Nanobody replacements against the phosphocarrier protein HPr

A glutamate on one helix of the target takes hydrogen bonds from three consecutive residues of the starting nanobody's CDR2. The target is HPr from a gammaproteobacterium, and the site mixes hydrophobic and charged helical residues with a C-terminal loop. All structures and binding effects here are computed, and none is measured.

Target: MSEPMVIRHCCKIVNNHGLHTRSAAAIVELAKRFQCSIVLSSDKGESDATDMLRLMLLEASIDKEICIEASGEGAKEAVIAMTELIETGFGE

Starting nanobody: EVQLVESGGGLVQAGGSLRLSCVASGISLKNRLLAWYRQPPGNERDWVATIIKSVAIYADSVKGRFTVSRDNAKNTLYLQMNSLEPEDTATYYCWDLVNMIWGQGTLVTVSS

The two are predicted to dock like this:
């Protein structure tokens, strides 16, 4: 019997360019390494972490809040990793 | 000019260990999303491991045997490979996604 376990954490964009082509690609690449469902959201909507075009539509600029939700195997690890990626400014 | 240079590859017997290094110049590796990939002979590149600041993630095939780490003072990414198997034979590359840079690769050959 599976339980719906959703792990959620919100953090802020810290890099000047925010969520753009390269940072979205970093999110997608990281998300591919997990077997769980990962969704990112902002005040503009939400996107699966593997959907590059929808990620950019979140319009996440510096200081904007992004929330991460994950469910499934490894969800806690996925949220921690995604939070670290965002809070380090996607390596920019 | 930004460069990544891998080293540490070689011929090793199955069950053995190697430590690969990836030294960066022209950029700092601190807080970057970095990865190791490998390309077995005649095959496509396969993901091995990813590291961000403190979080490391591994392909199932190498979990428990490989460890990725970063030394910010030496601007170097490491891959410690233990309990090597012949299927680990490949050219190993380090990767910096943000700068879209691959190293030249270092060949690891594991003999049975």
């Amino acid at each position: 019997m599976s339980e719906p376990m959703v792990i959620r954490h919100c953090c802020k964009i810290v890099n000047n360019h925010g969520l753009h082509t390269r940072s979205a690609a970093a999110i997608v690449e990281l998300a591919k390494r997990f077997q769980c469902s990962i969704v990112l959201s902002s005040d503009k909507g939400e996107s699966d972490a593997t959907d590059m075009l929808r990620l950019m539509l979140l319009e996440a600029s510096i200081d904007k809040e992004i929330c991460i939700e994950a469910s499934g195997e490894g969800a806690k690890e996925a949220v921690i990793a995604m939070t670290e990626l965002i809070e380090t400014g996607f390596g920019e | 000019e930004v460069q990544l240079v891998e080293s540490g590859g070689g011929l090793v017997q199955a069950g053995g260990s190697l430590r690969l290094s990836c030294v960066a110049s022209g950029i700092s590796l601190k807080n970057r999303l970095l990865a190791w990939y490998r390309q077995p002979p005649g095959n496509e590149r396969d993901w091995v491991a990813t590291i961000i600041k403190s979080v490391a993630i591994y392909a199932d095939s190498v979990k428990g045997r490989f460890t990725v780490s970063r030394d910010n003072a030496k601007n170097t990414l490491y891959l410690q490979m233990n309990s090597l198997e012949p299927e680990d034979t490949a050219t190993y590359y380090c990767w910096d996604l943000v700068n879209m840079i691959w190293g030249q690769g270092t060949l690891v050959t594991v003999s049975s």

Numbering is sequential along each chain, not by an antibody scheme. Replacements are always in the binder, and each mutant is built on and compared with the incumbent, the best design so far.

The first mutant combines p.Thr50Trp, p.Ile52Met and p.Val98Leu. In CDR2, Thr50 grazes target Leu30 and Arg33, and Ile52 packs against target Ala81, Glu84 and Leu85. In CDR3, Val98 meets target Gly91 and makes a backbone hydrogen bond to target Arg22. The combination makes predicted binding much weaker. Trp50 reaches target Glu29 and Leu30, and Met52 trades Glu84 for Leu30, but the bond to Arg22 disappears, as does one from framework Tyr37 to Glu29. The added bulk may push these partners apart.

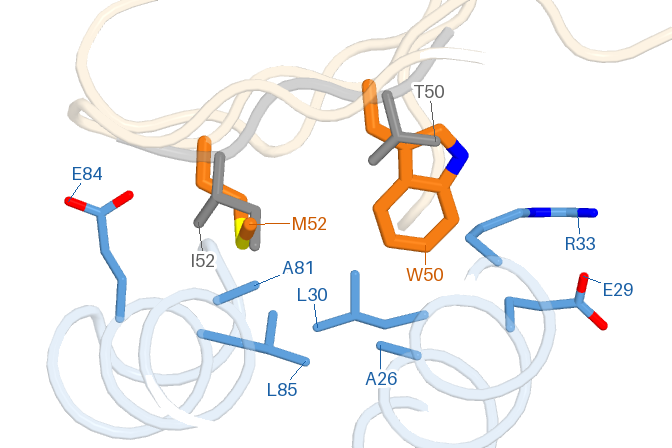
p.Ile52Met and p.Thr50Trp near target Glu29, Leu30 and Leu85, with old side chains gray, new ones orange and target residues blue. Dashes in these pictures mark polar contacts in a single prediction; the discussion ignores those that don't recur across predictions.

Next come p.Leu33Met, p.Ile52Phe and p.Leu97Tyr. Leu33 in CDR1 shares target Leu85 with Ile52, while Leu97 in CDR3 rests on target Ala26. Introducing these replacements greatly decreases predicted affinity. No reliable pose emerges, so crowding by the new rings is only a guess.

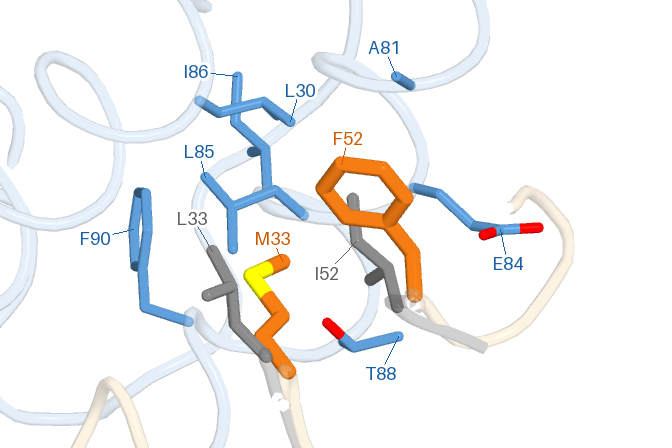
p.Ile52Phe and p.Leu33Met overlaid on the earlier pose, near target Ala81 and Leu85.

Another mutant carries p.Lys53Tyr, p.Leu97Ile and p.Val98Ala. Lys53 in CDR2 touches target Thr88 and bonds through its backbone to target Glu84; Leu97 and Val98 meet target Ala26 and Arg22, respectively. With these introduced, predicted affinity falls. Ile97 adds target Glu29, but Tyr53 only leans on Glu84 and Ala98 hardly reaches the target. Losing both backbone hydrogen bonds may outweigh the extra packing.

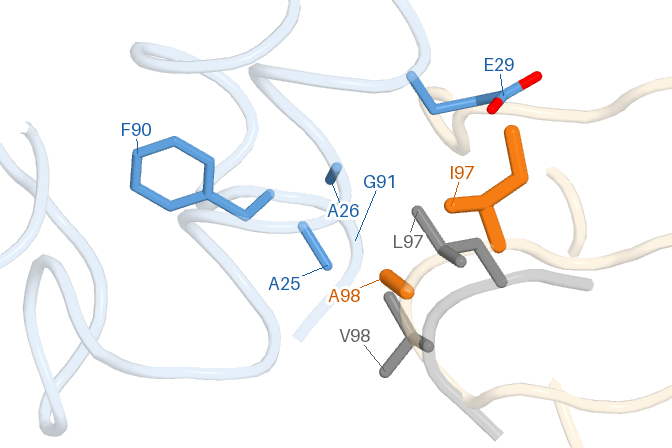
p.Leu97Ile and p.Val98Ala near target Ala26, Glu29 and Gly91.

The pair p.Val55Ile and p.Ile57Tyr alters CDR2, where Val55 touches target Ala81 and bonds through its backbone to Glu84, and Ile57 lies against target Arg33 and Phe34. The pair makes predicted binding much weaker. The complex cannot be placed with confidence. Both side chains grow, so space here may be limited.

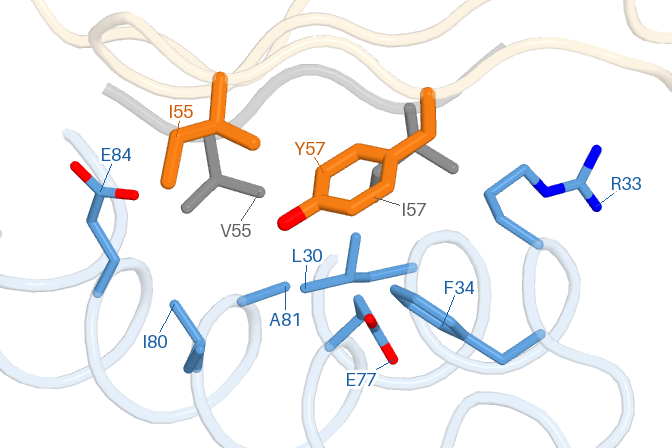
p.Ile57Tyr and p.Val55Ile near target Arg33, Phe34 and Ala81.

With p.Ile52Tyr and p.Val98Lys, the affected contacts are Ile52's with target Ala81, Glu84 and Leu85, and Val98's with target Arg22 and Gly91. Introducing the two sharply decreases predicted affinity, leaving no dependable pose. Tyrosine may fit poorly against the helix, or lysine may be repelled by Arg22.

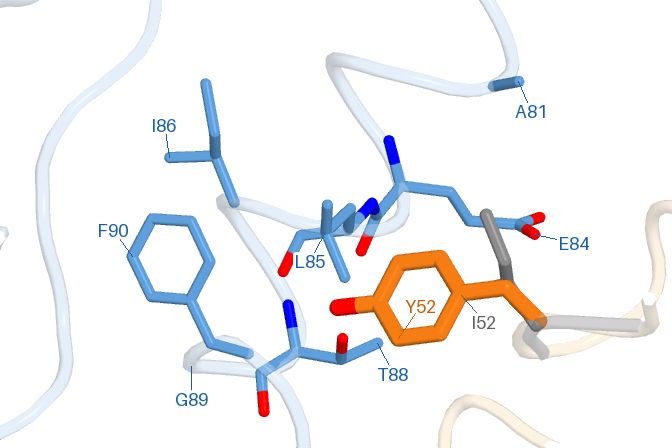
p.Ile52Tyr overlaid on the earlier pose, near target Ala81, Glu84 and Leu85.

The replacements p.Leu33Asn and p.Leu97Phe remove the leucines that touch target Leu85 and Ala26, respectively. With both introduced, predicted affinity falls. Asn33 still meets Leu85, and Phe97 shifts to target Glu29. Ile52 loses target Ala81, and Lys53 its bond to target Glu84. A polar amide is plausibly a poor partner for Leu85, though the two effects are not separated.

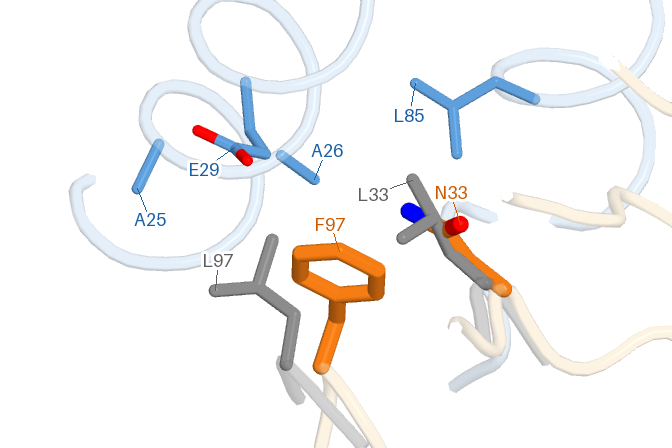
p.Leu97Phe and p.Leu33Asn near target Ala26, Glu29 and Leu85.

In the mutant with p.Thr50Ser and p.Val98Ile, the outgoing Thr50 only brushes target Leu30 and Arg33, while Val98 engages target Arg22 and Gly91. These replacements make predicted binding essentially no different. Ser50 has no lasting contact, Ile98 exchanges valine's partners for target Phe90, and Val55 gains target Ile80. New hydrophobic packing may offset the lost hydrogen bond.

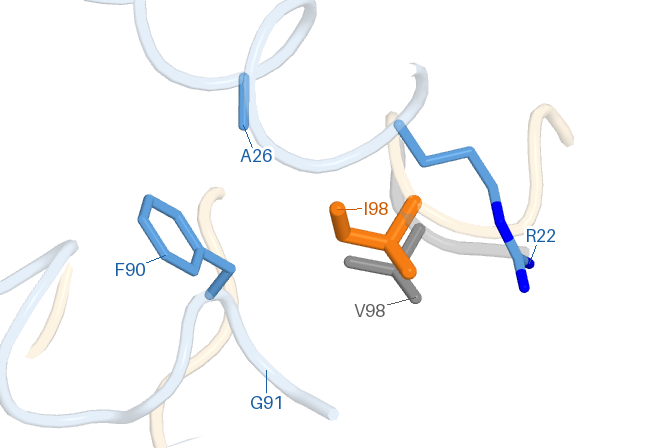
p.Val98Ile near target Arg22, Phe90 and Gly91.

Then come p.Lys53Gly and p.Val98Tyr, replacing the lysine at target Glu84 and Thr88 and the valine at target Arg22 and Gly91. Introducing them increases predicted affinity, and this mutant becomes the incumbent. Tyr98 keeps the backbone bond to Arg22, packs against target Arg22, Phe90, Gly91 and Glu92, and hydrogen-bonds to target His20 and Glu92. Gly53 scarcely contacts Glu84, but Asn31 gains a backbone bond to Thr88 and Val55 reaches target Ile80. The ring probably covers loop surface that valine cannot, although glycine may also help CDR2 settle.

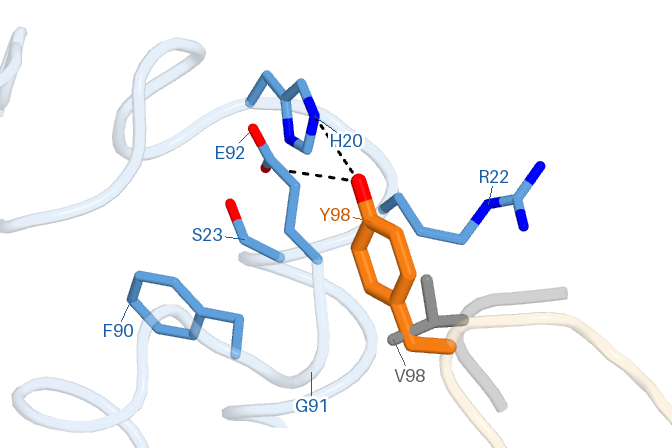
p.Val98Tyr among target His20, Arg22, Phe90 and Glu92.

On this background, p.Ile52Leu and p.Ile57Leu swap isomers. Ile52 now touches target Leu30, Ala81, Glu84 and Leu85, and Ile57 touches target Arg33 and Phe34. With the leucines introduced, predicted affinity falls steeply. Leu57 keeps both partners, but Leu52 retains only Leu85. Ser54's side-chain bond to Glu84 goes, along with the contacts Asn31 and Val55 had just gained. Side-chain shape seems to matter beyond hydrophobicity, most visibly at position 52.

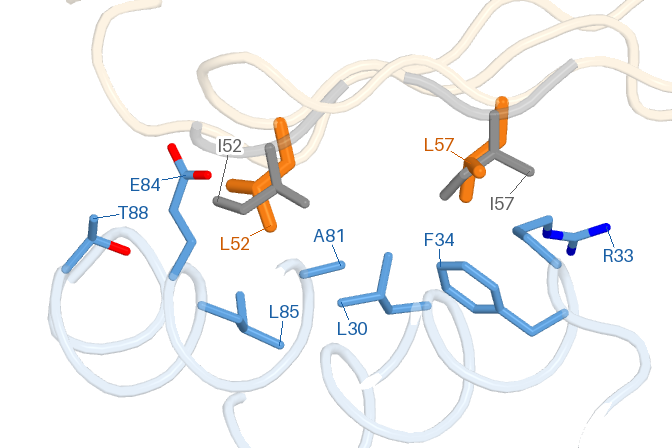
p.Ile52Leu and p.Ile57Leu near target Arg33, Phe34 and Leu85.

The next mutant joins p.Arg32Lys, p.Ile57Val and p.Leu97Phe. Arg32 in CDR1 hydrogen-bonds to the backbone of target Gly91, Ile57 meets target Arg33 and Phe34, and Leu97 meets target Ala26 and Glu29. The trio makes predicted binding stronger and is carried forward. Phe97 extends to target Ala25, and the smaller Val57 keeps both partners. Lys32 touches Gly91 without bonding, and Asn31 loses its bond to target Thr88. Broader packing by Phe97 may help, but the same replacement scored worse alongside Asn33, so context seems to matter.

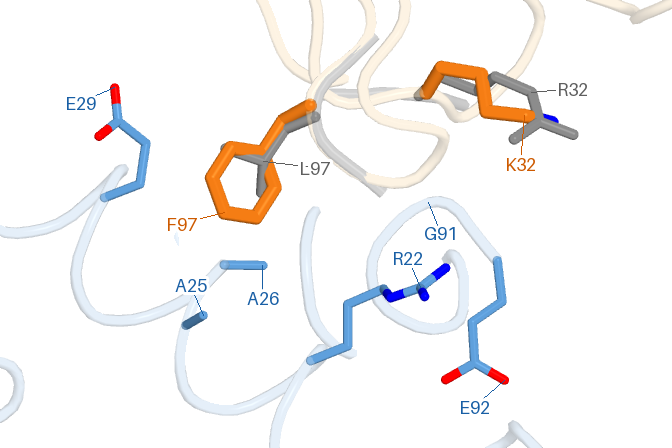
p.Leu97Phe and p.Arg32Lys near target Ala25, Ala26, Glu29 and Gly91.

The replacements p.Ser54Phe and p.Tyr98Glu act on Ser54, which bonds to target Glu84 through both backbone and side chain, and on Tyr98, which spans target His20, Arg22 and the C-terminal loop. Introducing them greatly decreases predicted affinity, with no trustworthy pose. Phenylalanine lacks serine's hydroxyl, and glutamate would put like charge near target Glu92; either could be responsible.

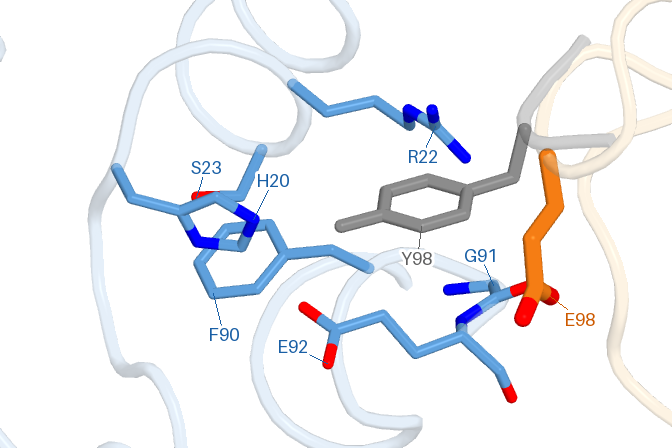
p.Tyr98Glu overlaid on the earlier pose, near target His20, Arg22 and Glu92.

For p.Leu33Ile and p.Ser54Ala, the starting contacts are Leu33's, now with target Ala26, and Ser54's two bonds to target Glu84. With these introduced, predicted affinity falls. Ile33 moves to target Leu85, Phe90 and Gly91, while Ala54 keeps only the backbone bond. Val55 gains Glu84, but Ile52 loses target Ala81 and Val57 loses target Arg33. The missing hydroxyl and shifted packing are both plausible costs.

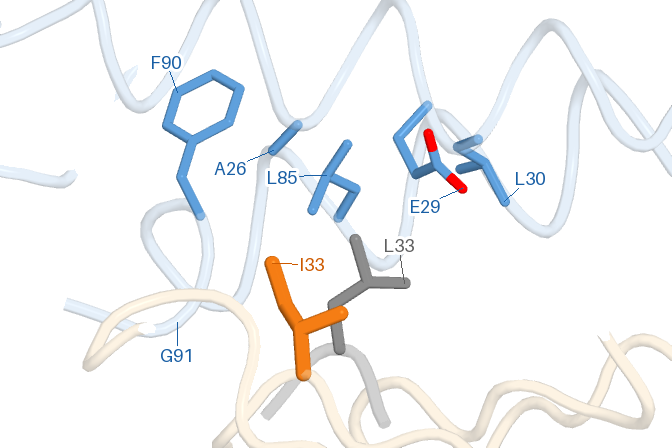
p.Leu33Ile near target Ala26, Leu85, Phe90 and Gly91.

Now p.Thr50Ser is paired with p.Tyr98Arg, changing the light touch on target Leu30 and Arg33 and the ring between target Arg22 and Glu92. The pair makes predicted binding much weaker. Ser50 again makes no lasting contact. Arg98 bonds to the target Gly91 backbone and touches Glu92, but loses target His20, Arg22 and Phe90. Since Ser50 was tolerated earlier, arginine is the likelier cause, perhaps through repulsion from Arg22.

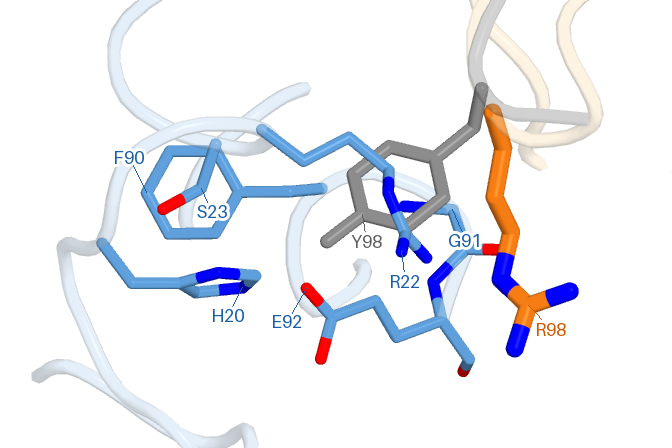
p.Tyr98Arg near target Arg22, Gly91 and Glu92.

Another mutant takes p.Ile52Gly and p.Tyr98Leu, replacing the isoleucine on target Leu30, Ala81, Glu84 and Leu85 and the tyrosine on target His20, Arg22 and the C-terminal loop. Introducing both sharply decreases predicted affinity. Gly52 holds no contact, and Leu98 touches target Arg22, Gly91 and Glu92 without hydrogen bonds. A gap at position 52 and poorer anchoring of CDR3 may both contribute.

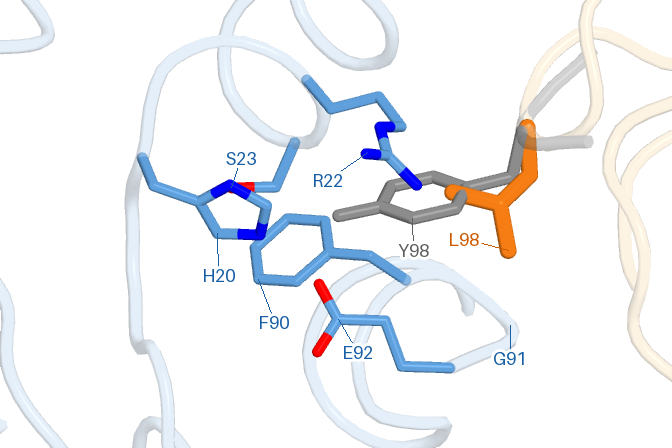
p.Tyr98Leu near target Arg22, Gly91 and Glu92.

The replacements p.Asn99Asp and p.Met100Asp change two CDR3 residues with no persistent target contact. With them introduced, predicted affinity rises, giving a new incumbent. Asp99 stays clear of the target and Asp100 just brushes target Arg22. However, Phe97 gains packing and a backbone bond with Arg22, and Lys32 bonds to the target Gly91 backbone. Attraction to Arg22 or a change in loop shape could explain this, but the aspartates' own contacts do not.

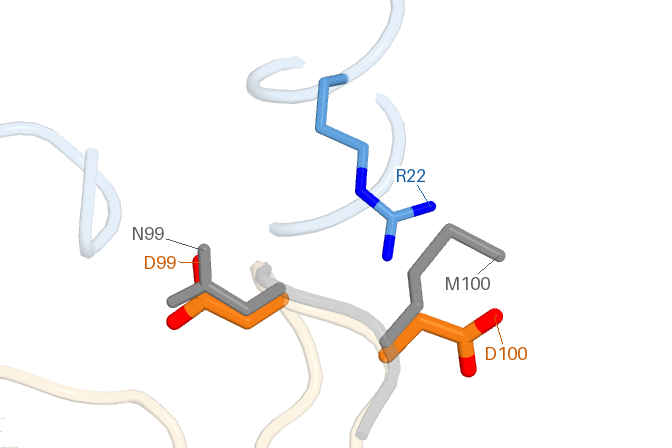
p.Met100Asp and p.Asn99Asp with target Arg22.

Then p.Tyr98Phe and p.Asp100Asn remove a hydroxyl and a charge. Tyr98 packs against target Arg22, Gly91 and Glu92 and hydrogen-bonds to Arg22 and Glu92, while Asp100 grazes Arg22. The pair makes predicted binding about the same, and the incumbent stays. Phe98 loses the Glu92 bond but keeps the other contacts and adds target Phe90; Asn100 still grazes Arg22. The ring appears more important than its hydroxyl, and the charge at 100 may be dispensable.

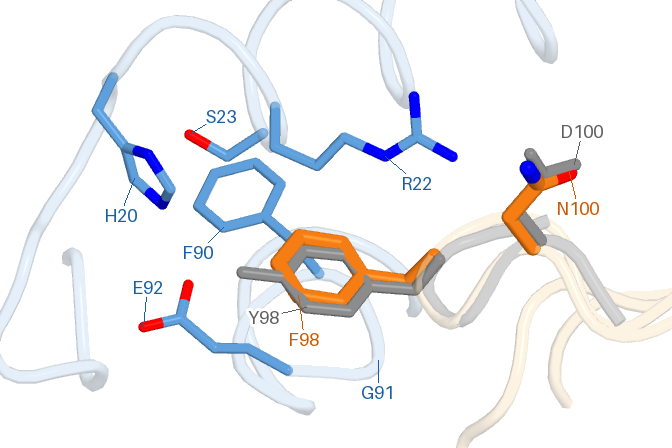
p.Tyr98Phe and p.Asp100Asn near target Arg22, Phe90 and Glu92.

The best design carries p.Arg32Lys, p.Lys53Gly, p.Ile57Val, p.Leu97Phe, p.Val98Tyr, p.Asn99Asp and p.Met100Asp. It is predicted to bind far better than the start, with a confidently modelled interface.

Final nanobody: EVQLVESGGGLVQAGGSLRLSCVASGISLKNKLLAWYRQPPGNERDWVATIIGSVAVYADSVKGRFTVSRDNAKNTLYLQMNSLEPEDTATYYCWDFYDDIWGQGTLVTVSS

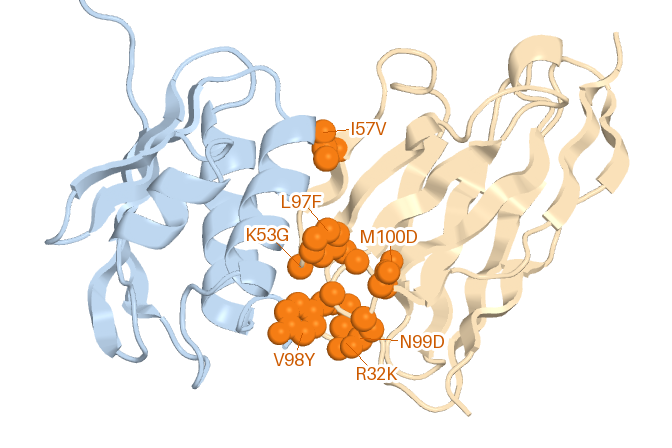
The final complex, with the target pale blue, the binder pale orange and side chains that differ from the start as orange spheres.

The predictions favor a binder that covers the helices with closely fitted hydrophobic side chains and anchors on target Glu84 and Arg22. In CDR2, they favor Ile52 against target Leu30, Ala81 and Leu85, the Ser54 hydroxyl at Glu84, and compact valines at 55 and 57. In CDR3, they favor Phe97 over target Ala25, Ala26 and Glu29, and tyrosine or phenylalanine at 98, both positions bonding to Arg22 through the backbone. Aspartates at 99 and 100 help as a pair. Leu33 and Lys32 in CDR1 add contacts to target Leu85 and Gly91, while framework Tyr37 and Trp47 hold target Arg33.

The predictions argue against replacing Ile52, removing the Ser54 hydroxyl, putting a charge at 98, or placing large rings at 50, 54 or 57. Every mutant changes several residues at once, so these preferences remain inferences from combinations.